Client: The target is a DUF433 domain-containing protein from the Terrabacteria group. Its site is mostly helical, with some loop residues.

Target sequence: MDAHPGIIFRPGPGGRRAGLPGGPDVWEVVRVLRDIEARDEAAIEKTAKLTGLAVYQARTAARYYQEFTNEVDAWIAEVDRQAEEAYPHRTAR

Starting nanobody: EVQLVESGGGLVQTGDSLRLSCAASGSTGIIFRMAWFRQAPGKQRELVARVKLLGKADYADFAKVRFTISRDTAKQTVYLQMSSLRPEDTAVYYCAVDQSGRNYWGQGTQVTVSS

Folding the sequences together gives this model.
């Protein structure tokens, strides 16, 4: 049942979305993590501080990302693409 | 659900400065990005500036020199400092946030710049 401790899966238009119980989706946390210059544990700690998560939650998201990098990156890319299309001067009618 | 309240608009004269504020409440997720847009009468809404959680800001060309965006993550508030205001800056200014891939919008605050 819990192949990924600390992760739940939510349905989404592009397939499953990994998430933290009672918290954000993994892609949301990784979006922040990827912008940080620090590496390894320092990046996880800074991510937790910026997102309001406990360090163990940020670490859980980071470990999921290491195993399913393409899945998470694809989700972030799609969210970023949709955000550009939703800009008012492009999509406001 | 995220609710946004803009403030700081008003009637000012050419050359004046004005500071807009937008407070977000009811957030249940990560607000990755906060932004200001504006819409003048008869025109489409356009980006003024946006700022990420880490503080990186991006500006429209017309805003690069005269406007500064900033955010206070602890207060979940975004600011727009506008300097050297011109009549063409007259518009309704809207706050927007990106939470969990969704865009939430405020009601807008009117800025009117007279000659």
């Amino acid at each position: 049942m819990d192949a990924h401790p600390g992760i739940i899966f939510r349905p989404g238009p592009g397939g499953r979305r990994a998430g933290l119980p009672g918290g954000p989706d993994v892609w949301e946390v990784v979006r922040v993590l990827r912008d940080i210059e620090a590496r390894d544990e320092a990046a996880i700690e800074k991510t937790a501080k910026l997102t309001g998560l406990a360090v163990y939650q940020a670490r859980t998201a980071a470990r999921y990302y290491q195993e399913f990098t393409n899945e998470v990156d694809a989700w972030i890319a799609e969210v970023d693409r949709q955000a550009e299309e939703a800009y008012p001067h492009r999509t406001a009618r | 659900e995220v609710q946004l309240v803009e403030s700081g608009g008003g009637l000012v004269q050419t050359g004046d400065s004005l500071r807009l504020s937008c407070a977000a409440s009811g957030s249940t997720g990560i607000i990755f990005r906060m932004a200001w847009f504006r819409q003048a009468p008869g025109k489409q809404r356009e980006l003024v500036a946006r700022v990420k959680l880490l503080g990186k800001a991006d500006y429209a060309d017309f805003a690069k020199v005269r406007f500064t965006i900033s955010r206070d993550t602890a207060k979940q508030t975004v600011y727009l400092q506008m300097s050297s205001l011109r009549p063409e800056d007259t518009a309704v200014y809207y706050c927007a946030v990106d939470q969990s891939g969704r865009n939430y919008w405020g009601q807008g605050t009117q800025v009117t710049v007279s000659s």

Consultant: All structures and binding outcomes here are predictions, with no experiments behind them. Numbering runs sequentially along each chain, without an antibody scheme, and mutations are always in the binder.

Client: In CDR3, Ser100 hydrogen-bonds to target Glu28, and Gly101 grazes target Trp27 and Val79. Does p.Ser100Lys/p.Gly101Tyr compromise binding relative to the start?

Consultant: No, predicted binding is about equal, so the start remains the running best. Lys100 lies against target Trp27 and Glu28, while Tyr101 meets target Pro13, Trp75 and Val79. The added packing may be offset by the lost hydrogen bond and the lysine's proximity to positive target Arg17.

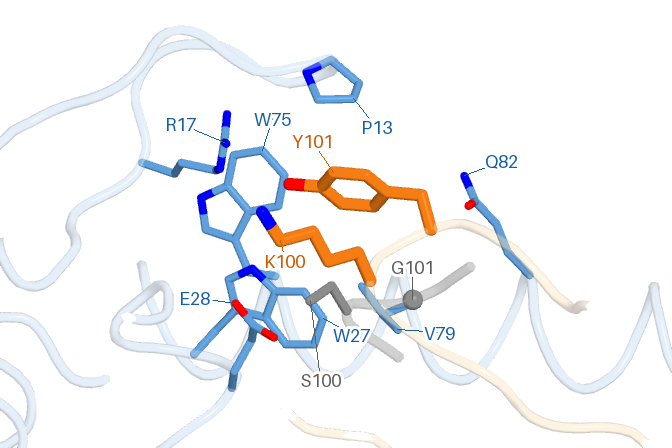
The p.Ser100Lys/p.Gly101Tyr sites with target Arg17, Glu28 and Trp75, showing old side chains gray, new ones orange and target residues blue. These views use one predicted model apiece and draw its polar contacts as dashes; the text goes by what most predictions agree on, which may be fewer bonds.

Client: Ile30 in CDR1 touches target Pro24, Glu28 and Thr51, and Asp98 in CDR3 forms a salt bridge with target Arg31. Where does p.Ile30Thr/p.Asp98Ala land relative to the running best?

Consultant: Below it, with no reliable pose predicted. Losing either nonpolar packing or the charge pair could be responsible.

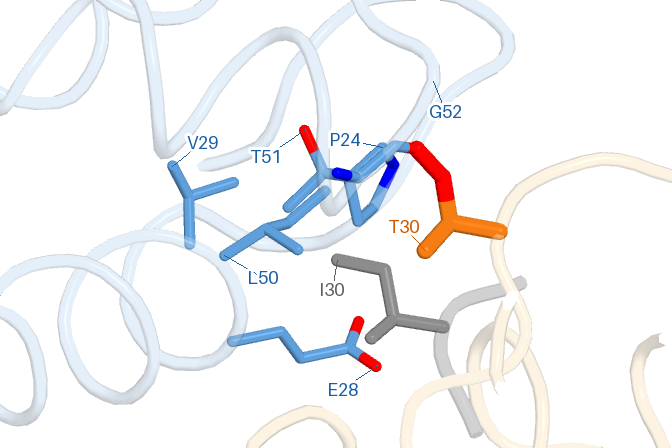
The p.Ile30Thr site with target Pro24, Glu28 and Thr51.

Client: In CDR2, Arg50 pairs with target Glu84, and Leu53 rests on target Val32 and Leu50. Would you expect p.Arg50Tyr/p.Leu53Tyr to help engagement?

Consultant: No, it is expected to hinder it, and the binder's placement is uncertain. One tyrosine removes a salt bridge, and the other may crowd a hydrophobic patch.

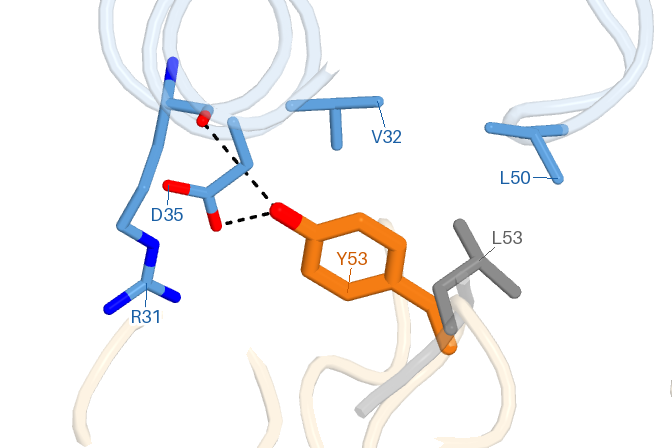
The p.Leu53Tyr site with target Val32 and Leu50.

Client: Leu54 in CDR2 contacts target Asp35, Ile36 and Leu50. Does p.Leu54Phe/p.Ser100Ala, which also removes the hydroxyl bonded to target Glu28, compromise binding?

Consultant: Yes, predicted binding suffers, and no dependable pose emerges. Added bulk or the missing hydroxyl might explain it, but this mutant cannot separate them.

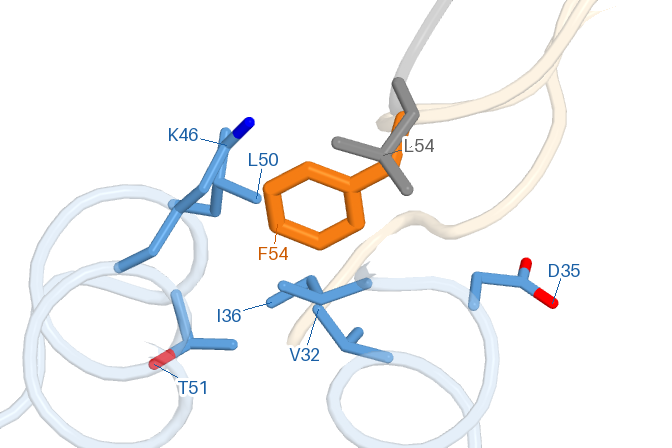
The p.Leu54Phe mutation laid onto the earlier design's pose, with target Asp35, Ile36 and Leu50.

Client: Phe32 in CDR1 lies against target Arg31 and Val32, while Asn103 in CDR3 brushes target Ala86. Where does p.Phe32Ser/p.Asn103Pro land?

Consultant: Below the running best, without a clear modelled arrangement. Serine probably sacrifices the ring's packing, and proline may distort CDR3.

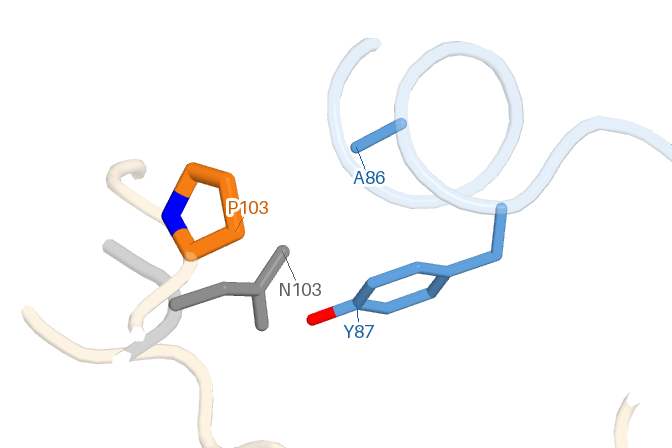
The p.Asn103Pro site with target Ala86 and Tyr87.

Client: The two CDR2 leucines cover target Val32, Ile36 and Leu50. Should p.Leu53Tyr/p.Leu54Thr help?

Consultant: No, predicted engagement is poorer, and the new contacts are unresolved. This greasy patch may be poorly served by a bulky tyrosine beside a small, polar threonine.

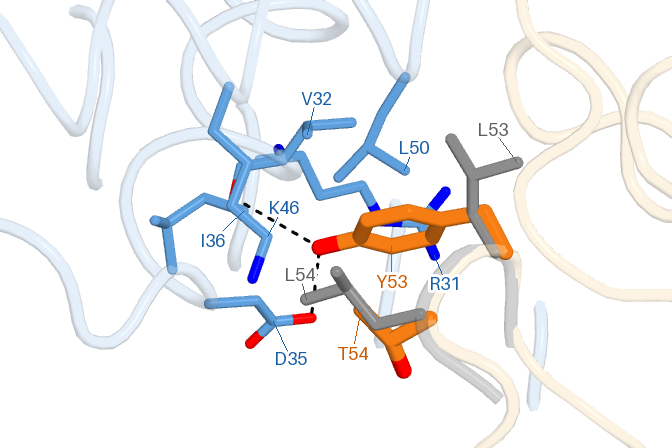
The p.Leu53Tyr/p.Leu54Thr sites with target Val32, Ile36 and Leu50.

Client: Binder Phe32 and Asp98 both contact target Arg31. Does p.Phe32Lys/p.Asp98Phe compromise binding?

Consultant: Yes, according to the prediction, which offers no trustworthy pose. The arginine plausibly loses its acidic partner while gaining a repulsive neighbor.

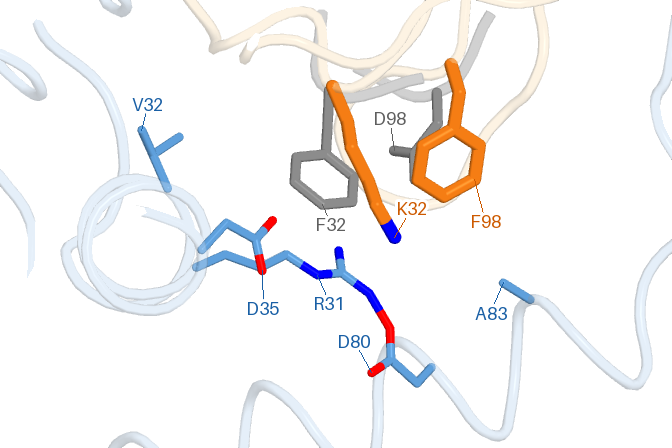
The p.Phe32Lys/p.Asp98Phe sites with target Arg31, Val32 and Asp35.

Client: Next to binder Phe32, which covers target Arg31 and Val32, binder Arg33 holds a like charge near that arginine. Where does p.Phe32Tyr/p.Arg33Lys land?

Consultant: Far above the start in predicted binding, so it becomes the running best. Tyr32 keeps the packing and adds a hydrogen bond to target Asp35, while Lys33 stays near target Arg31. Binder Leu54 trades target Leu50 for Lys46. The new hydrogen bond is a plausible contributor, though neither mutation appears alone.

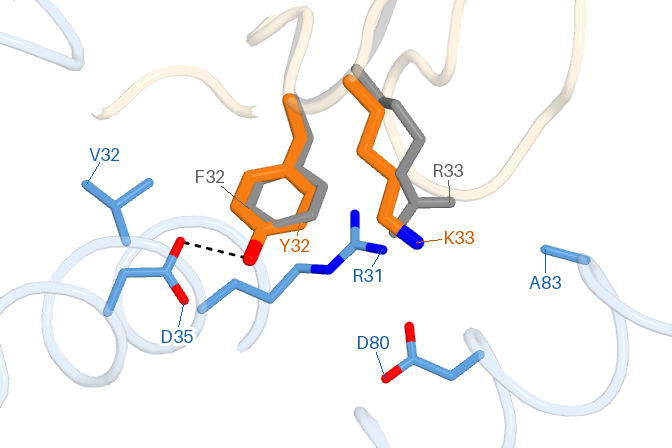
The p.Phe32Tyr/p.Arg33Lys sites with target Arg31, Val32 and Asp35.

Client: Binder Tyr32 and Leu54 now both touch target Asp35. Would you expect p.Tyr32Ser/p.Leu54Met to help?

Consultant: No, it is expected to hinder engagement severely, leaving the pose in doubt. Serine keeps a hydroxyl but probably lacks tyrosine's reach and packing surface.

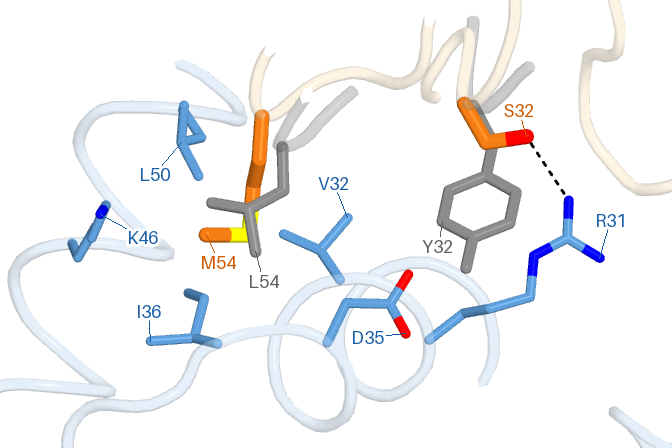
The p.Tyr32Ser/p.Leu54Met sites with target Arg31, Asp35 and Ile36.

Client: Binder Tyr32 sits against target Arg31, Val32 and Asp35, and binder Asn103 now meets target Tyr87. Does p.Tyr32Arg/p.Asn103Arg compromise binding?

Consultant: Yes, predicted binding falls sharply, with no credible placement. An arginine at binder position 32 could in principle pair with target Asp35, but may be repelled by target Arg31.

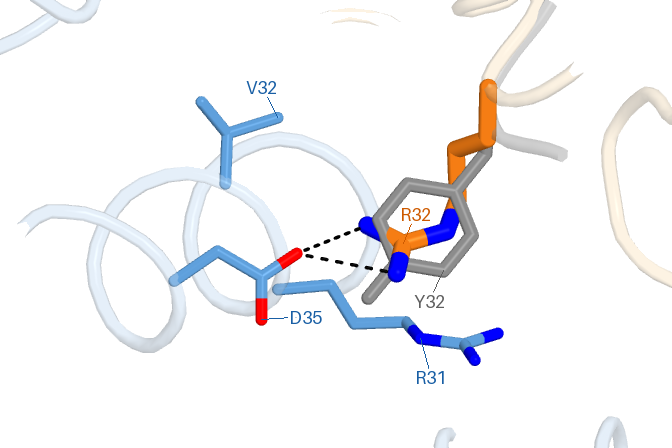
The p.Tyr32Arg site with target Arg31, Val32 and Asp35.

Client: Where does p.Ser100Phe/p.Asn103Asp land, given that the old residues contact target Glu28 and Tyr87, respectively?

Consultant: Far below the running best in the prediction, and its contacts cannot be assigned. Phenylalanine cannot replace serine's hydrogen bond, and aspartate may be costly to bury against a ring.

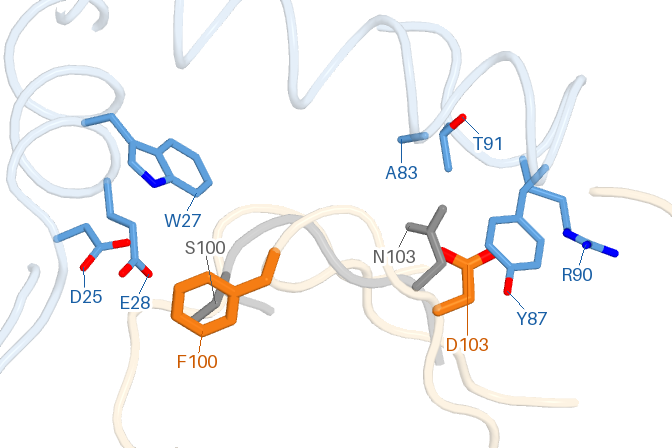
The p.Ser100Phe/p.Asn103Asp sites with target Trp27, Glu28 and Tyr87.

Client: Binder Ile30 still touches target Pro24, Glu28 and Thr51, and binder Lys33 is near target Arg31. Should p.Ile30Val/p.Lys33Tyr help?

Consultant: No, modelled engagement weakens. Val30 loses target Glu28, Tyr33 only skims target Arg31, and binder Leu54 switches from target Lys46 back to Leu50. Reduced packing may outweigh any relief from charge repulsion.

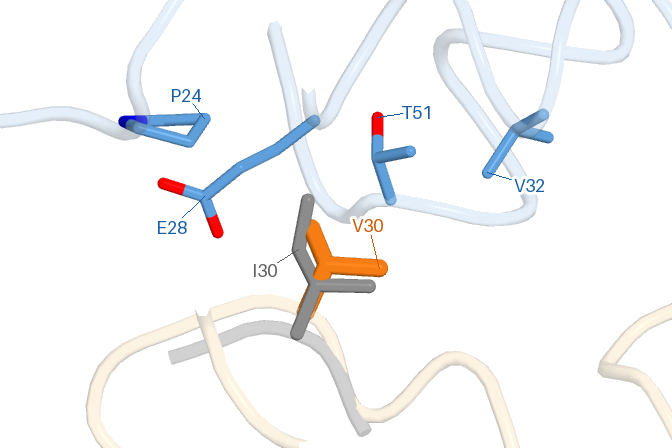
The p.Ile30Val site with target Pro24, Glu28 and Thr51.

Client: Binder Tyr32 and Leu53 share target Val32 as a partner. Does p.Tyr32Arg/p.Leu53Tyr compromise binding?

Consultant: Yes, the predicted loss is large, and the geometry is undetermined. Both mutations appear in earlier losing pairs and may disrupt packing around that valine, but neither is isolated.

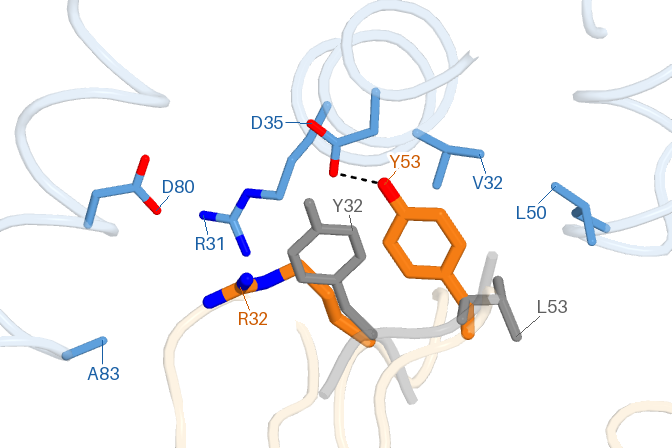
The p.Tyr32Arg/p.Leu53Tyr sites with target Arg31, Val32 and Leu50.

Client: Binder Tyr32 hydrogen-bonds to target Asp35, and binder Leu54 touches target Asp35, Ile36 and Lys46. Where does p.Tyr32His/p.Leu54Met land?

Consultant: Below the running best in computed binding. His32 contacts and hydrogen-bonds to target Arg31 but loses Val32 and Asp35. Met54 adds target Leu50, and binder Arg50 gains a salt bridge to target Glu84. Those gains apparently cannot make up for the smaller ring's lost contacts.

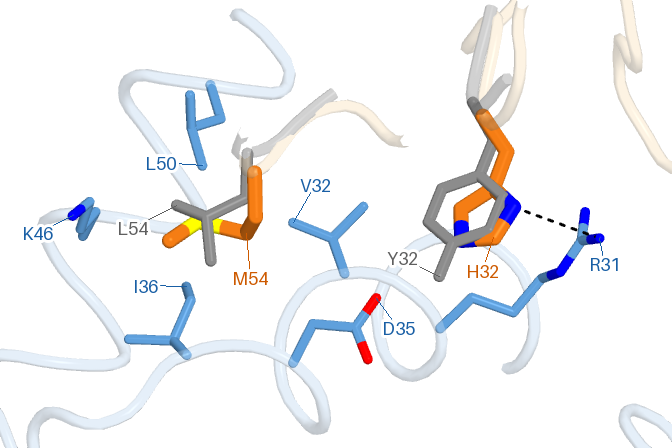
The p.Tyr32His/p.Leu54Met sites with target Arg31, Asp35 and Leu50.

Client: Asp58 in CDR2 has no consistent target partner, and binder Asn103 rests on target Tyr87. Would you expect p.Asp58Tyr/p.Asn103Trp to help?

Consultant: Yes, it is predicted to help and becomes the running best. Tyr58 reaches target Thr91, while Trp103 only grazes target Ala83. Extra aromatic surface may contribute, but these sparse contacts do not really explain the gain.

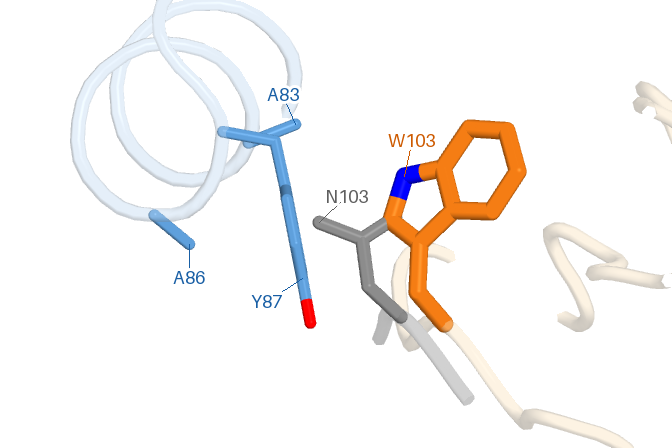
The p.Asn103Trp site with target Ala83, Ala86 and Tyr87.

Client: Binder Leu54 contacts target Asp35, Ile36 and Lys46, and binder Asp98 pairs with target Arg31. Does p.Leu54Phe/p.Asp98Glu compromise binding?

Consultant: No, it is a predicted improvement and is carried forward. Phe54 keeps those contacts and adds target Leu50, while Glu98 preserves the salt bridge. Binder Ile30 loses target Glu28, and binder Leu53 loses target Leu50. The ring may fill the patch better, or the longer acid may reach more comfortably. Since Phe54 also appears in a losing mutant with Ala100, the accompanying residues seem to matter.

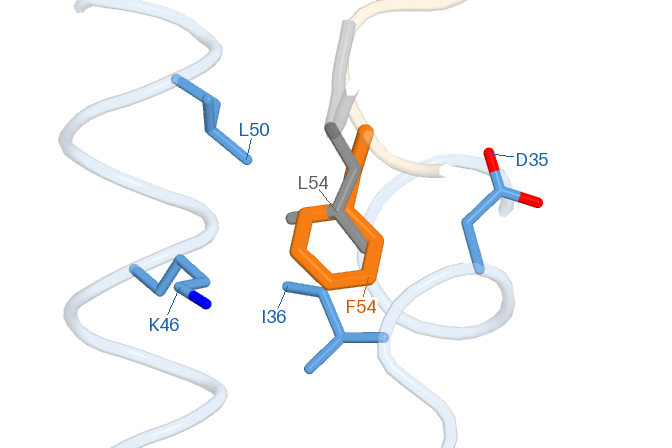
The p.Leu54Phe site with target Asp35, Ile36, Lys46 and Leu50.

Client: Which design is best overall?

Consultant: The one carrying p.Phe32Tyr/p.Arg33Lys/p.Leu54Phe/p.Asp58Tyr/p.Asp98Glu/p.Asn103Trp. Its predicted binding is far better than the start's, and its interface is modelled with confidence.

Final sequence: EVQLVESGGGLVQTGDSLRLSCAASGSTGIIYKMAWFRQAPGKQRELVARVKLFGKAYYADFAKVRFTISRDTAKQTVYLQMSSLRPEDTAVYYCAVEQSGRWYWGQGTQVTVSS

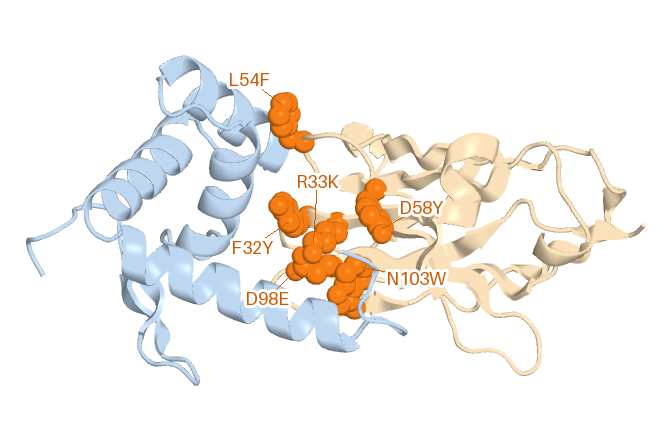
The final complex, with the target pale blue, the binder pale orange and side chains that differ from the start as orange spheres.

Client: What does this target want from a binder?

Consultant: The predictions favor tyrosine at binder position 32, covering target Arg31 and Val32 and hydrogen-bonding to Asp35. They also favor complementary charges: an acid at binder position 98 for target Arg31, and binder Lys52 for target Asp35. A large hydrophobic residue at binder position 54 suits the patch around target Ile36 and Leu50. Binder Ile30 covers target Pro24 and Thr51, and binder Ser100 offers a hydroxyl to target Glu28.

Toward the target's C-terminus, the final model places binder Phe37 and Trp103 against target Tyr87 and binder Leu47 against target Ala92, with binder Arg50 hydrogen-bonded to the backbone of target Arg93.

Because the mutations come in pairs, individual blame is tentative. Still, the predictions disfavor binders with serine, histidine or a positive charge at 32, no acid at 98, a smaller residue at 30, tyrosine at 53, or alanine or phenylalanine at 100.